Designing a nanobody against a DUF2489 domain-containing protein

How do you cover exposed aromatic rings and prolines without stranding the acidic groups and histidines beside them? That was the problem posed by this site, a stretch of helices and a loop on a DUF2489 domain-containing protein from Gammaproteobacteria. The binder was a 124-residue nanobody. All structures and binding outcomes here were computed, and none was measured in an assay.

Target sequence: MATSKLPKEYAQVAAVAEQMLSGQIHYLDGALQLSRLRHAVGAYENDPDFFPFIGINHEIDNLPIPGGFEYADQTLRNQYESEINASVEWAKAHSLHQCQALAERFG

Starting nanobody: QVQLQESGGGLEQAGDSLRLSCAASGLTDNTYAMGWFRQAPGKEREFVAYIFLSPPSTYYTNSVKGRFTISRDNAKNTVYLQMNSLKPEDTAVYYCARYVTDTDGGRPSSYIYWGQGTQVTVSS

Predicted starting complex, target first:
């Protein structure tokens, strides 16, 4: 096992991706985390496993997710529930394959 | 093998407009997004714009927001980049990109296929 690489950041990508797949974290919260983590592993818009999460981050930037969807104010979550649910369906439809790929690639 | 062919590049004056096209040939049913990158001389290839295919969603790098528009033909095999208010800084070879999913070999992965590029030159 090589100890000079970036194993903490690689492990974090894999953990987030796996938690998204298992439902342990809200899918959109995970997508935002994966988008932010891309810089720690040197991935940009030319990395096709990370690319959908960049797009998801930009698509949902107007949703009420201060501190994440699990911690958003309940009144705001209720007000946007249908839009958030539709966004999760959209996000999974266009990124679930890449989420699986990240879990494998960095796991 | 999917091939991408860019067209529409040329020499323009600052303030002018230009429309790039990217025709994709071959099977495209595993495509989830298409986009444009550009590479100026001596610089790395940089992202310009993308479009997710269903439902459509677009994103632009900050330097082109409000000036460039990415769109897709209803026929699904061609994307466009409408470039308005051109600046000398937009001078570059513009590359079309097609983002695909791949399930071959049982391991999930994704790929980008690149076009060959079209030159855009903007003089002041």
């Amino acid at each position: 096992m090589a100890t000079s690489k970036l194993p903490k950041e690689y492990a974090q990508v894999a953990a987030v991706a796996e938690q998204m797949l298992s439902g342990q974290i809200h899918y959109l919260d995970g997508a935002l985390q994966l988008s932010r983590l891309r810089h720690a592993v040197g991935a940009y818009e030319n990395d096709p496993d990370f690319f959908p999460f960049i797009g998801i981050n930009h698509e949902i930037d107007n949703l009420p997710i201060p501190g994440g969807f699990e911690y958003a104010d309940q009144t705001l979550r209720n007000q946007y529930e249908s839009e958030i649910n539709a966004s999760v369906e959209w996000a999974k439809a266009h990124s679930l394959h890449q989420c699986q790929a990240l879990a494998e690639r960095f796991g | 093998q999917v091939q991408l062919q860019e067209s529409g590049g040329g020499l323009e004056q600052a303030g002018d407009s230009l429309r790039l096209s990217c025709a994709a040939s071959g099977l495209t049913d595993n495509t989830y997004a298409m986009g444009w990158f550009r590479q100026a001389p001596g610089k790395e290839r940089e992202f310009v714009a993308y479009i997710f295919l269903s439902p459509p969603s677009t994103y632009y790098t900050n330097s082109v927001k409000g000036r460039f528009t990415i769109s897709r033909d209803n026929a699904k095999n061609t994307v466009y980049l409408q470039m308005n208010s051109l600046k000398p800084e937009d001078t570059a070879v513009y590359y079309c990109a097609r983002y695909v999913t791949d399930t071959d070999g049982g391991r999930p992965s994704s790929y980008i296929y690149w076009g060959q590029g079209t030159q855009v030159t903007v003089s002041s």

Numbering runs sequentially along each chain, not by an antibody scheme. Each step edited the nanobody's running best, initially the starting design, and only improvements were carried forward.

Step 1 was S57A/P108D. S57 in CDR2 lay against target W90, and P108 in CDR3 against target H97, Q100, A101 and E104. The model suggested that affinity was far lower than before, and it could not place the binder reliably. An aspartate near target E104 may have been repelled, though neither edit was tested alone.

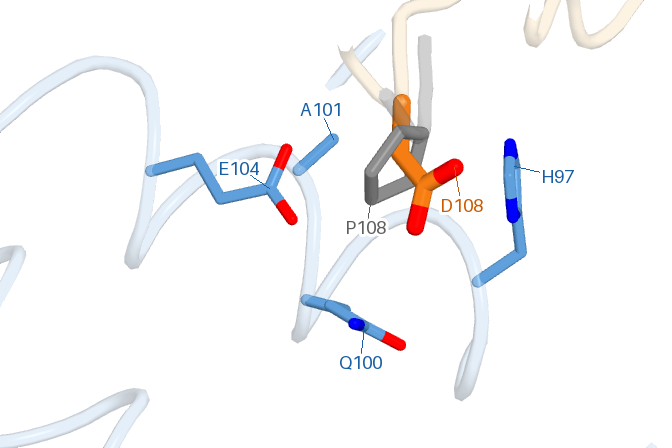
P108D beside target H97, Q100, A101 and E104, with the old side chain gray, the new one orange and target residues blue. Throughout, dashed lines are the polar contacts of just the one model drawn; the description keeps to bonds found in a majority of the models.

Step 2 was S54P/T101Y/Y111T. T101 in CDR3 rested on target H97, while S54 in CDR2 and Y111 in CDR3 only grazed target H94 and P48, respectively. The variant was predicted to underperform the running best. Its placement was uncertain; proline might have distorted CDR2, or tyrosine might have crowded position 101.

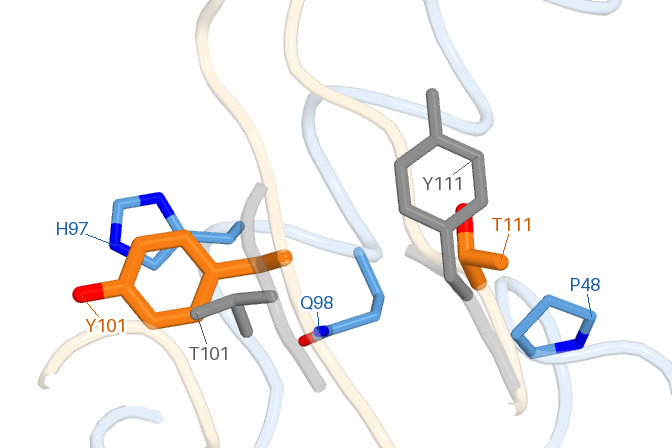
T101Y and Y111T with target P48, H97 and Q98.

Step 3 was Y111T alone, replacing the ring at the fringe of target P48. It favored binding in the prediction and was kept. Threonine made equally little contact, so the interface did not explain the gain. The result did point to S54P, T101Y or both as the trouble in step 2.

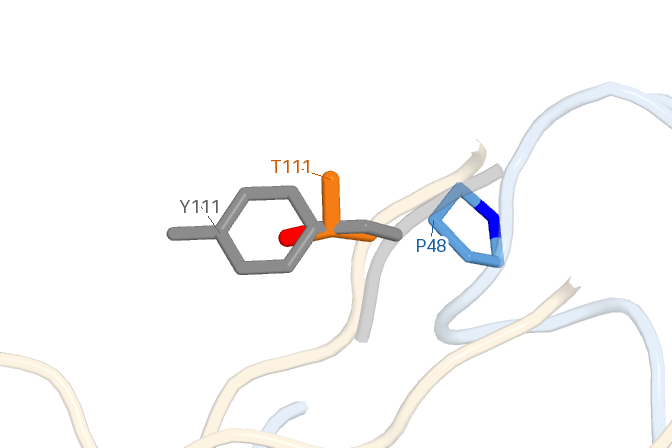
Y111T near target P48.

Step 4 was Y32I/F52H/Y59T. Y32 in CDR1 hydrogen-bonded to the target's P48 backbone and touched its P52 and Q98. In CDR2, F52 met target F51, P52 and H94, and Y59 hydrogen-bonded to target H58. Predicted binding was far worse than that of the running best, with no dependable complex. Replacing three large rings probably removed too much packing.

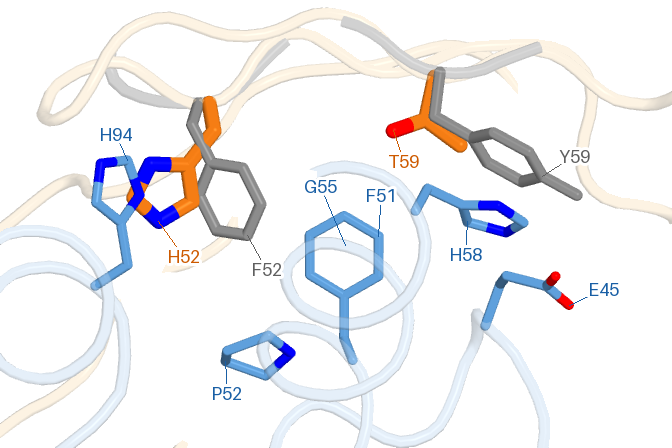
Y59T and F52H overlaid on the earlier pose, near target F51, P52, H58 and H94.

Step 5 was S54R/Y99F/T103I. Y99 in CDR3 hydrogen-bonded to the target's E45 backbone and lay against its P48 and F51; S54 and T103 merely brushed target H94 and H97. Modelled affinity fell far below its previous level. No trustworthy arrangement emerged, so the loss could not be traced to one edit.

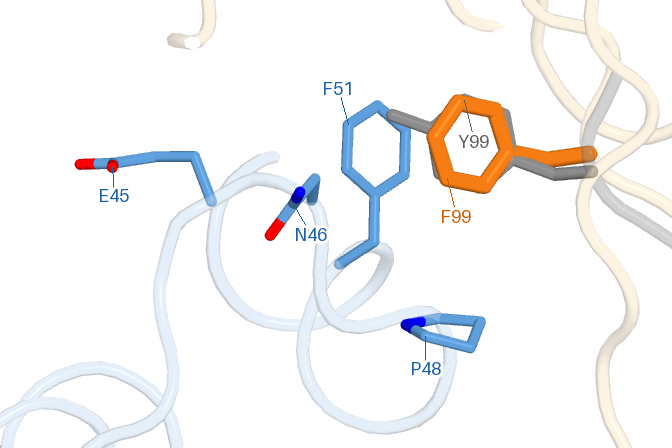
Y99F with target E45, N46, P48 and F51.

Step 6 was Y99F alone, removing the hydroxyl that reached the target's E45 backbone. This binder underperformed the running best in the model. F99 held target F51 but lost P48 and the hydrogen bond. Framework F37 and F47 also left target E45, and Y59 lost its bond to target H58 while gaining other packing. In this setting, the hydroxyl seemed to help position the whole binder.

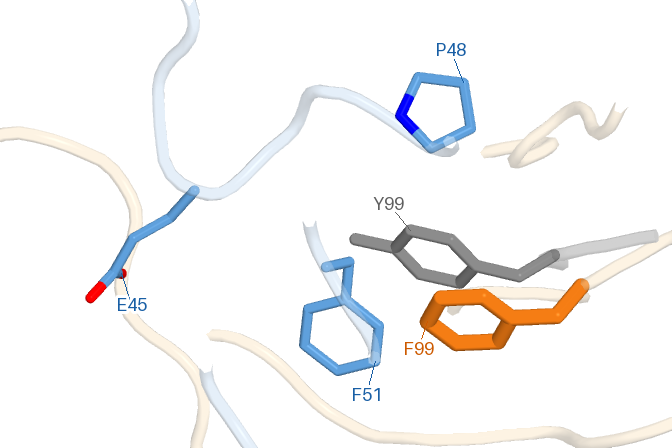
Y99F beside target E45, P48 and F51.

Step 7 was Y50N/Y59F/P108Y. Y50 in CDR2 covered target F51 and G55, Y59 bonded to target H58, and P108 sat on target H97, Q100 and A101. Together the edits were predicted to favor binding, and all were carried forward. N50 retained target F51, F59 spread across target F51, G55 and H58, and Y108 kept the proline's partners. CDR3 lost backbone hydrogen bonds to target H97, while T101 gained a bond to target Q98. Shrinking residue 50 may have made room for the ring at 59.

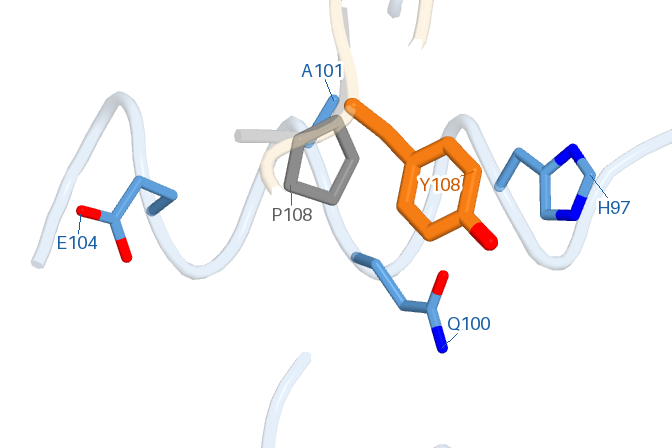
P108Y with target H97, Q100, A101 and E104.

Step 8 was F59Y, restoring the hydroxyl to the ring lying on target F51, G55 and H58. Computed binding was far worse than that of the running best. Tyrosine kept target G55 and H58 but lost F51. This isolated the value of F59, whose nonpolar tip probably suited the patch better than a hydroxyl that is costly to bury.

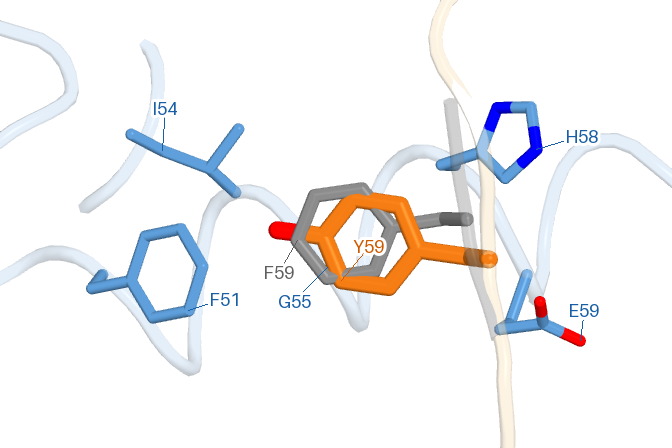
F59Y with target F51, I54, G55, H58 and E59.

Step 9 was F52I/R107K. F52 touched target P52, G55 and H94, and R107 in CDR3 formed a salt bridge with target E104. The model suggested much lower affinity and settled on no clear binding mode. Since lysine preserves the charge, losing the flat ring was the likelier cause, although that was not isolated.

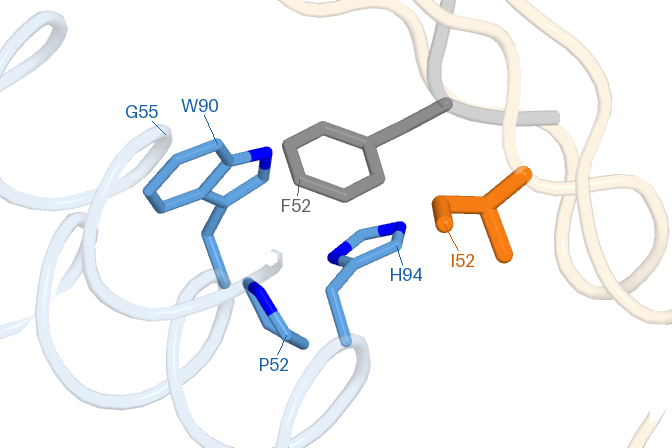
F52I with target P52, G55, W90 and H94.

Step 10 was R107H, again replacing the arginine paired with target E104. The variant was predicted to perform like the running best, so arginine stayed. Histidine touched and hydrogen-bonded to the same glutamate, and S57 gained a bond to target W90. Apparently a hydrogen bond could stand in for the salt bridge.

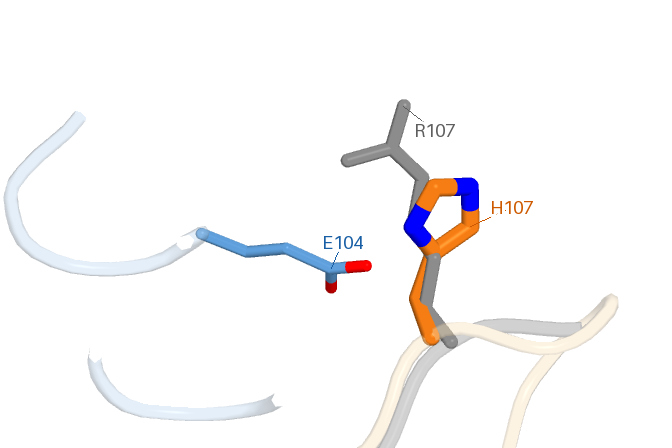
R107H beside target E104.

Step 11 was Y99F/D102T. By then Y99 lay against target P48 and F51 without its earlier hydrogen bond, and D102 in CDR3 had no stable target contact. The pair favored binding in the model and joined the running best. F99 kept both partners and T102 found none, while F59 reached target I54 and S57 bonded to target W90. Unlike in step 6, the hydroxyl may have been dispensable. Removing a negative charge near an acidic target could also have helped.

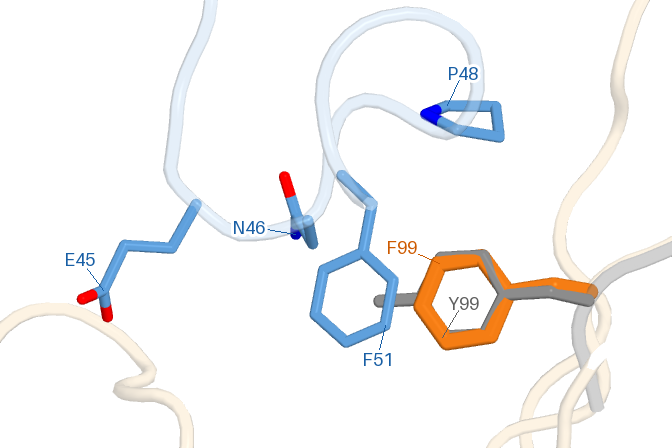
Y99F among target E45, N46, P48 and F51.

Step 12 was N50D/P55I, both in CDR2, where N50 touched target F51 and P55 touched target H94. Binding was expected to be far worse than that of the running best, and the complex was poorly defined. A charge against a phenyl ring and the loss of proline's rigidity were both plausible causes.

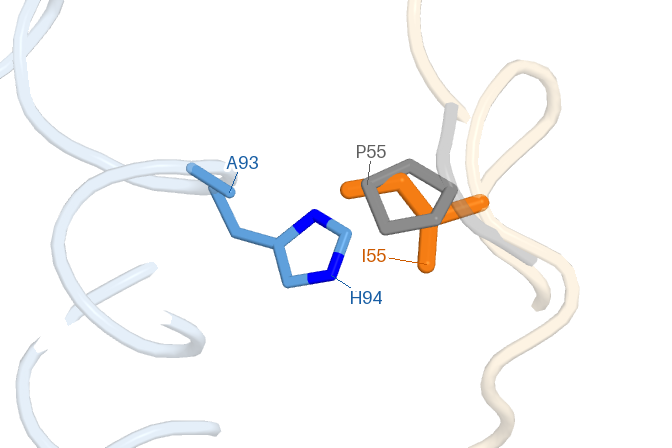
P55I overlaid on the earlier pose, with target A93 and H94.

Step 13 was P55R/S110I. P55 leaned on target H94, while S110 in CDR3 nestled against target P48 and D49 and hydrogen-bonded to D49 and Q98. The model put affinity far lower than before and offered no reliable geometry. Isoleucine cannot make serine's side-chain bonds, but replacing the proline might have been enough by itself.

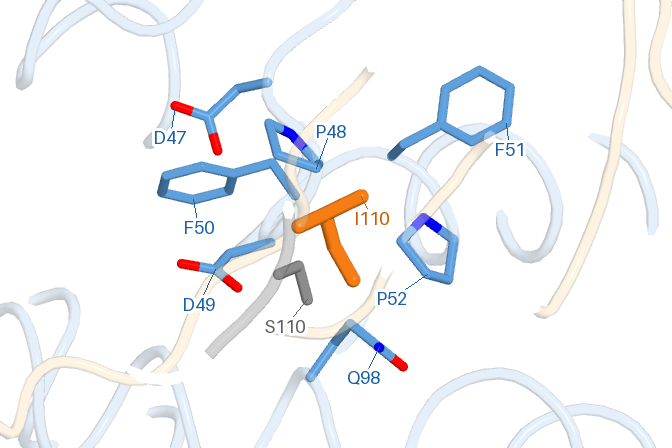
S110I overlaid on the earlier pose, near target P48, D49 and Q98.

Step 14 was F59D, exchanging the ring that covered target F51, I54, G55 and H58. The variant was predicted to underperform the running best. Aspartate hydrogen-bonded to target H58 but gave up the rest of the patch; F52 and S57 lost interactions with target W90, and Y108 its bond to target H97. As with tyrosine, polarity seemed a poor trade for nonpolar coverage, though the contacts did not explain why tyrosine cost more.

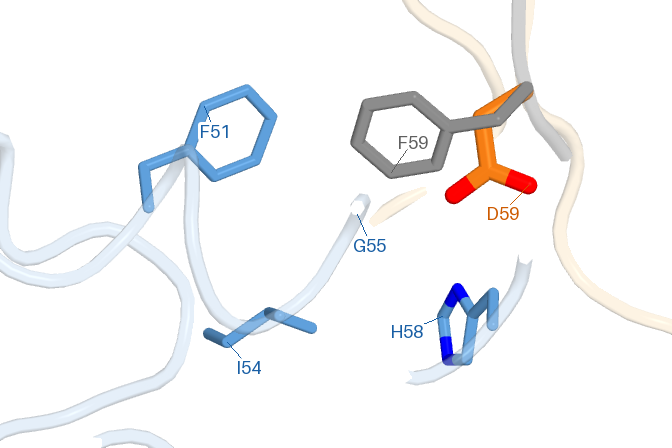
F59D with target F51, I54, G55 and H58.

Step 15 was P55Q, changing only the proline against target H94. In the prediction it strongly disfavored binding. Q55 made a backbone hydrogen bond with that histidine, while Y108 lost its bond to target H97. Proline probably supplied a loop shape and snug fit that the new bond could not replace, which would also fit steps 12 and 13.

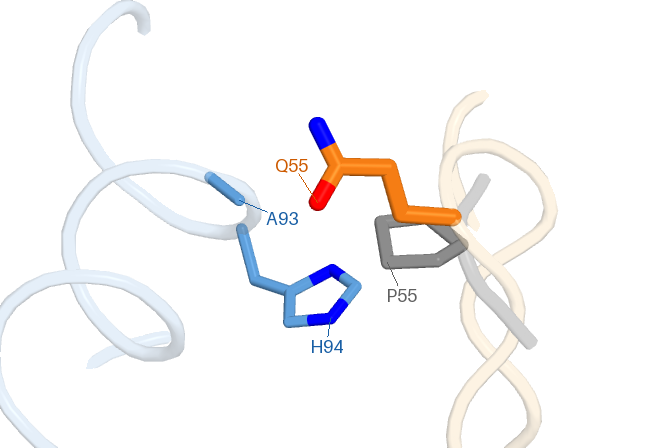
P55Q beside target A93 and H94.

Step 16 was Y108F. The tyrosine lay on target H97 and Q100 and hydrogen-bonded to H97. Modelled binding was on par with that of the running best, and tyrosine stayed. Phenylalanine lost the bond but touched target H97, Q100 and A101, while F37 slipped off target E45. The hydroxyl appeared optional as long as the packing remained.

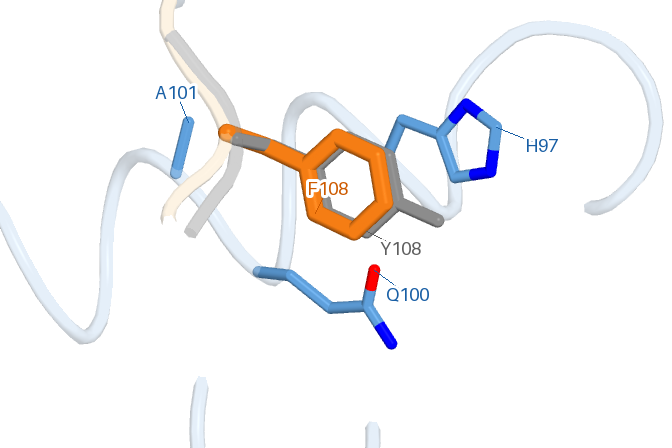
Y108F with target H97, Q100 and A101.

Step 17 was N50H/F52Y/T101K. N50 touched target F51, F52 met target P52, W90 and H94, and T101 rested on target H97 while bonding to Q98. The model suggested far lower affinity and could not dock the variant convincingly. All three side chains grew, so crowding was a reasonable guess.

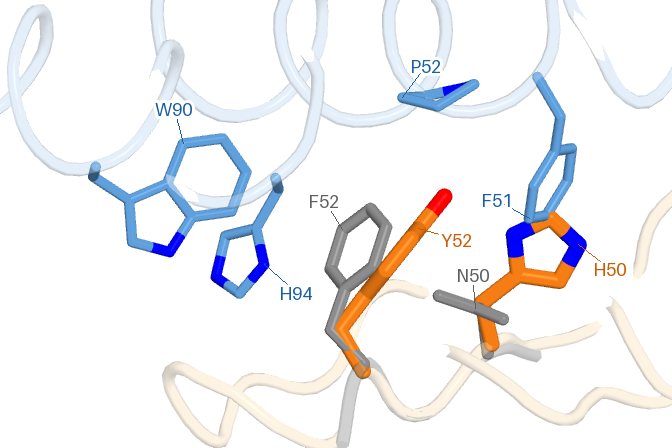
F52Y and N50H overlaid on the earlier pose, with target F51, P52, W90 and H94.

The overall best was the design from step 11, carrying Y50N/Y59F/Y99F/D102T/P108Y/Y111T. It was predicted to bind far better than the start, with a confidently modelled interface.

Final nanobody: QVQLQESGGGLEQAGDSLRLSCAASGLTDNTYAMGWFRQAPGKEREFVANIFLSPPSTFYTNSVKGRFTISRDNAKNTVYLQMNSLKPEDTAVYYCARFVTTTDGGRYSSTIYWGQGTQVTVSS

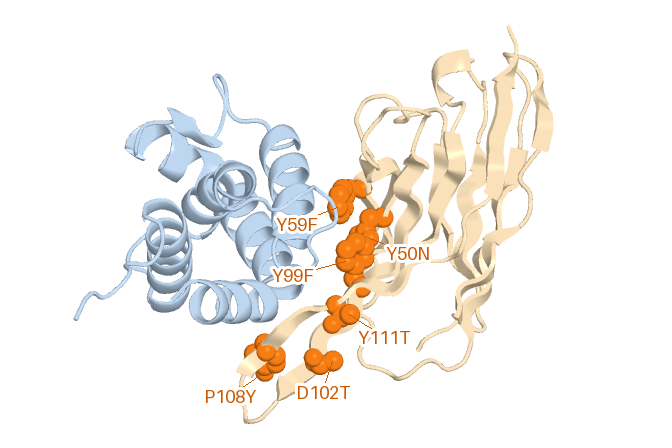
The final complex, with the target pale blue, the binder pale orange and side chains that differ from the start as orange spheres.

For this target, the predictions favored an aromatic core: binder F59 over target F51, I54, G55 and H58, binder F99 on target P48 and F51, and binder F52 among target P52, W90 and H94. Single edits gave the clearest support to F59 and to the rigid P55 against target H94. F99 depended on context, appearing in an improvement only alongside T102 and after the tyrosine's hydrogen bond had gone.

Around that core, the favored design had compact polar residues, with N50 beside target F51, T101 and S110 bonding to target Q98, and S110 also to target D49. Binder Y32 and the framework aromatics held the target's loop from E45 to P48. Position 107 accepted arginine or histidine opposite target E104, position 108 accepted tyrosine or phenylalanine on target H97, and position 111 did better with threonine than tyrosine. The predictions argued against polar groups at 59 and against replacing P55. Less certainly, because those edits came in combinations, they also discouraged replacing F52, putting acids at 50 or 108, and adding bulk at 101 or 110.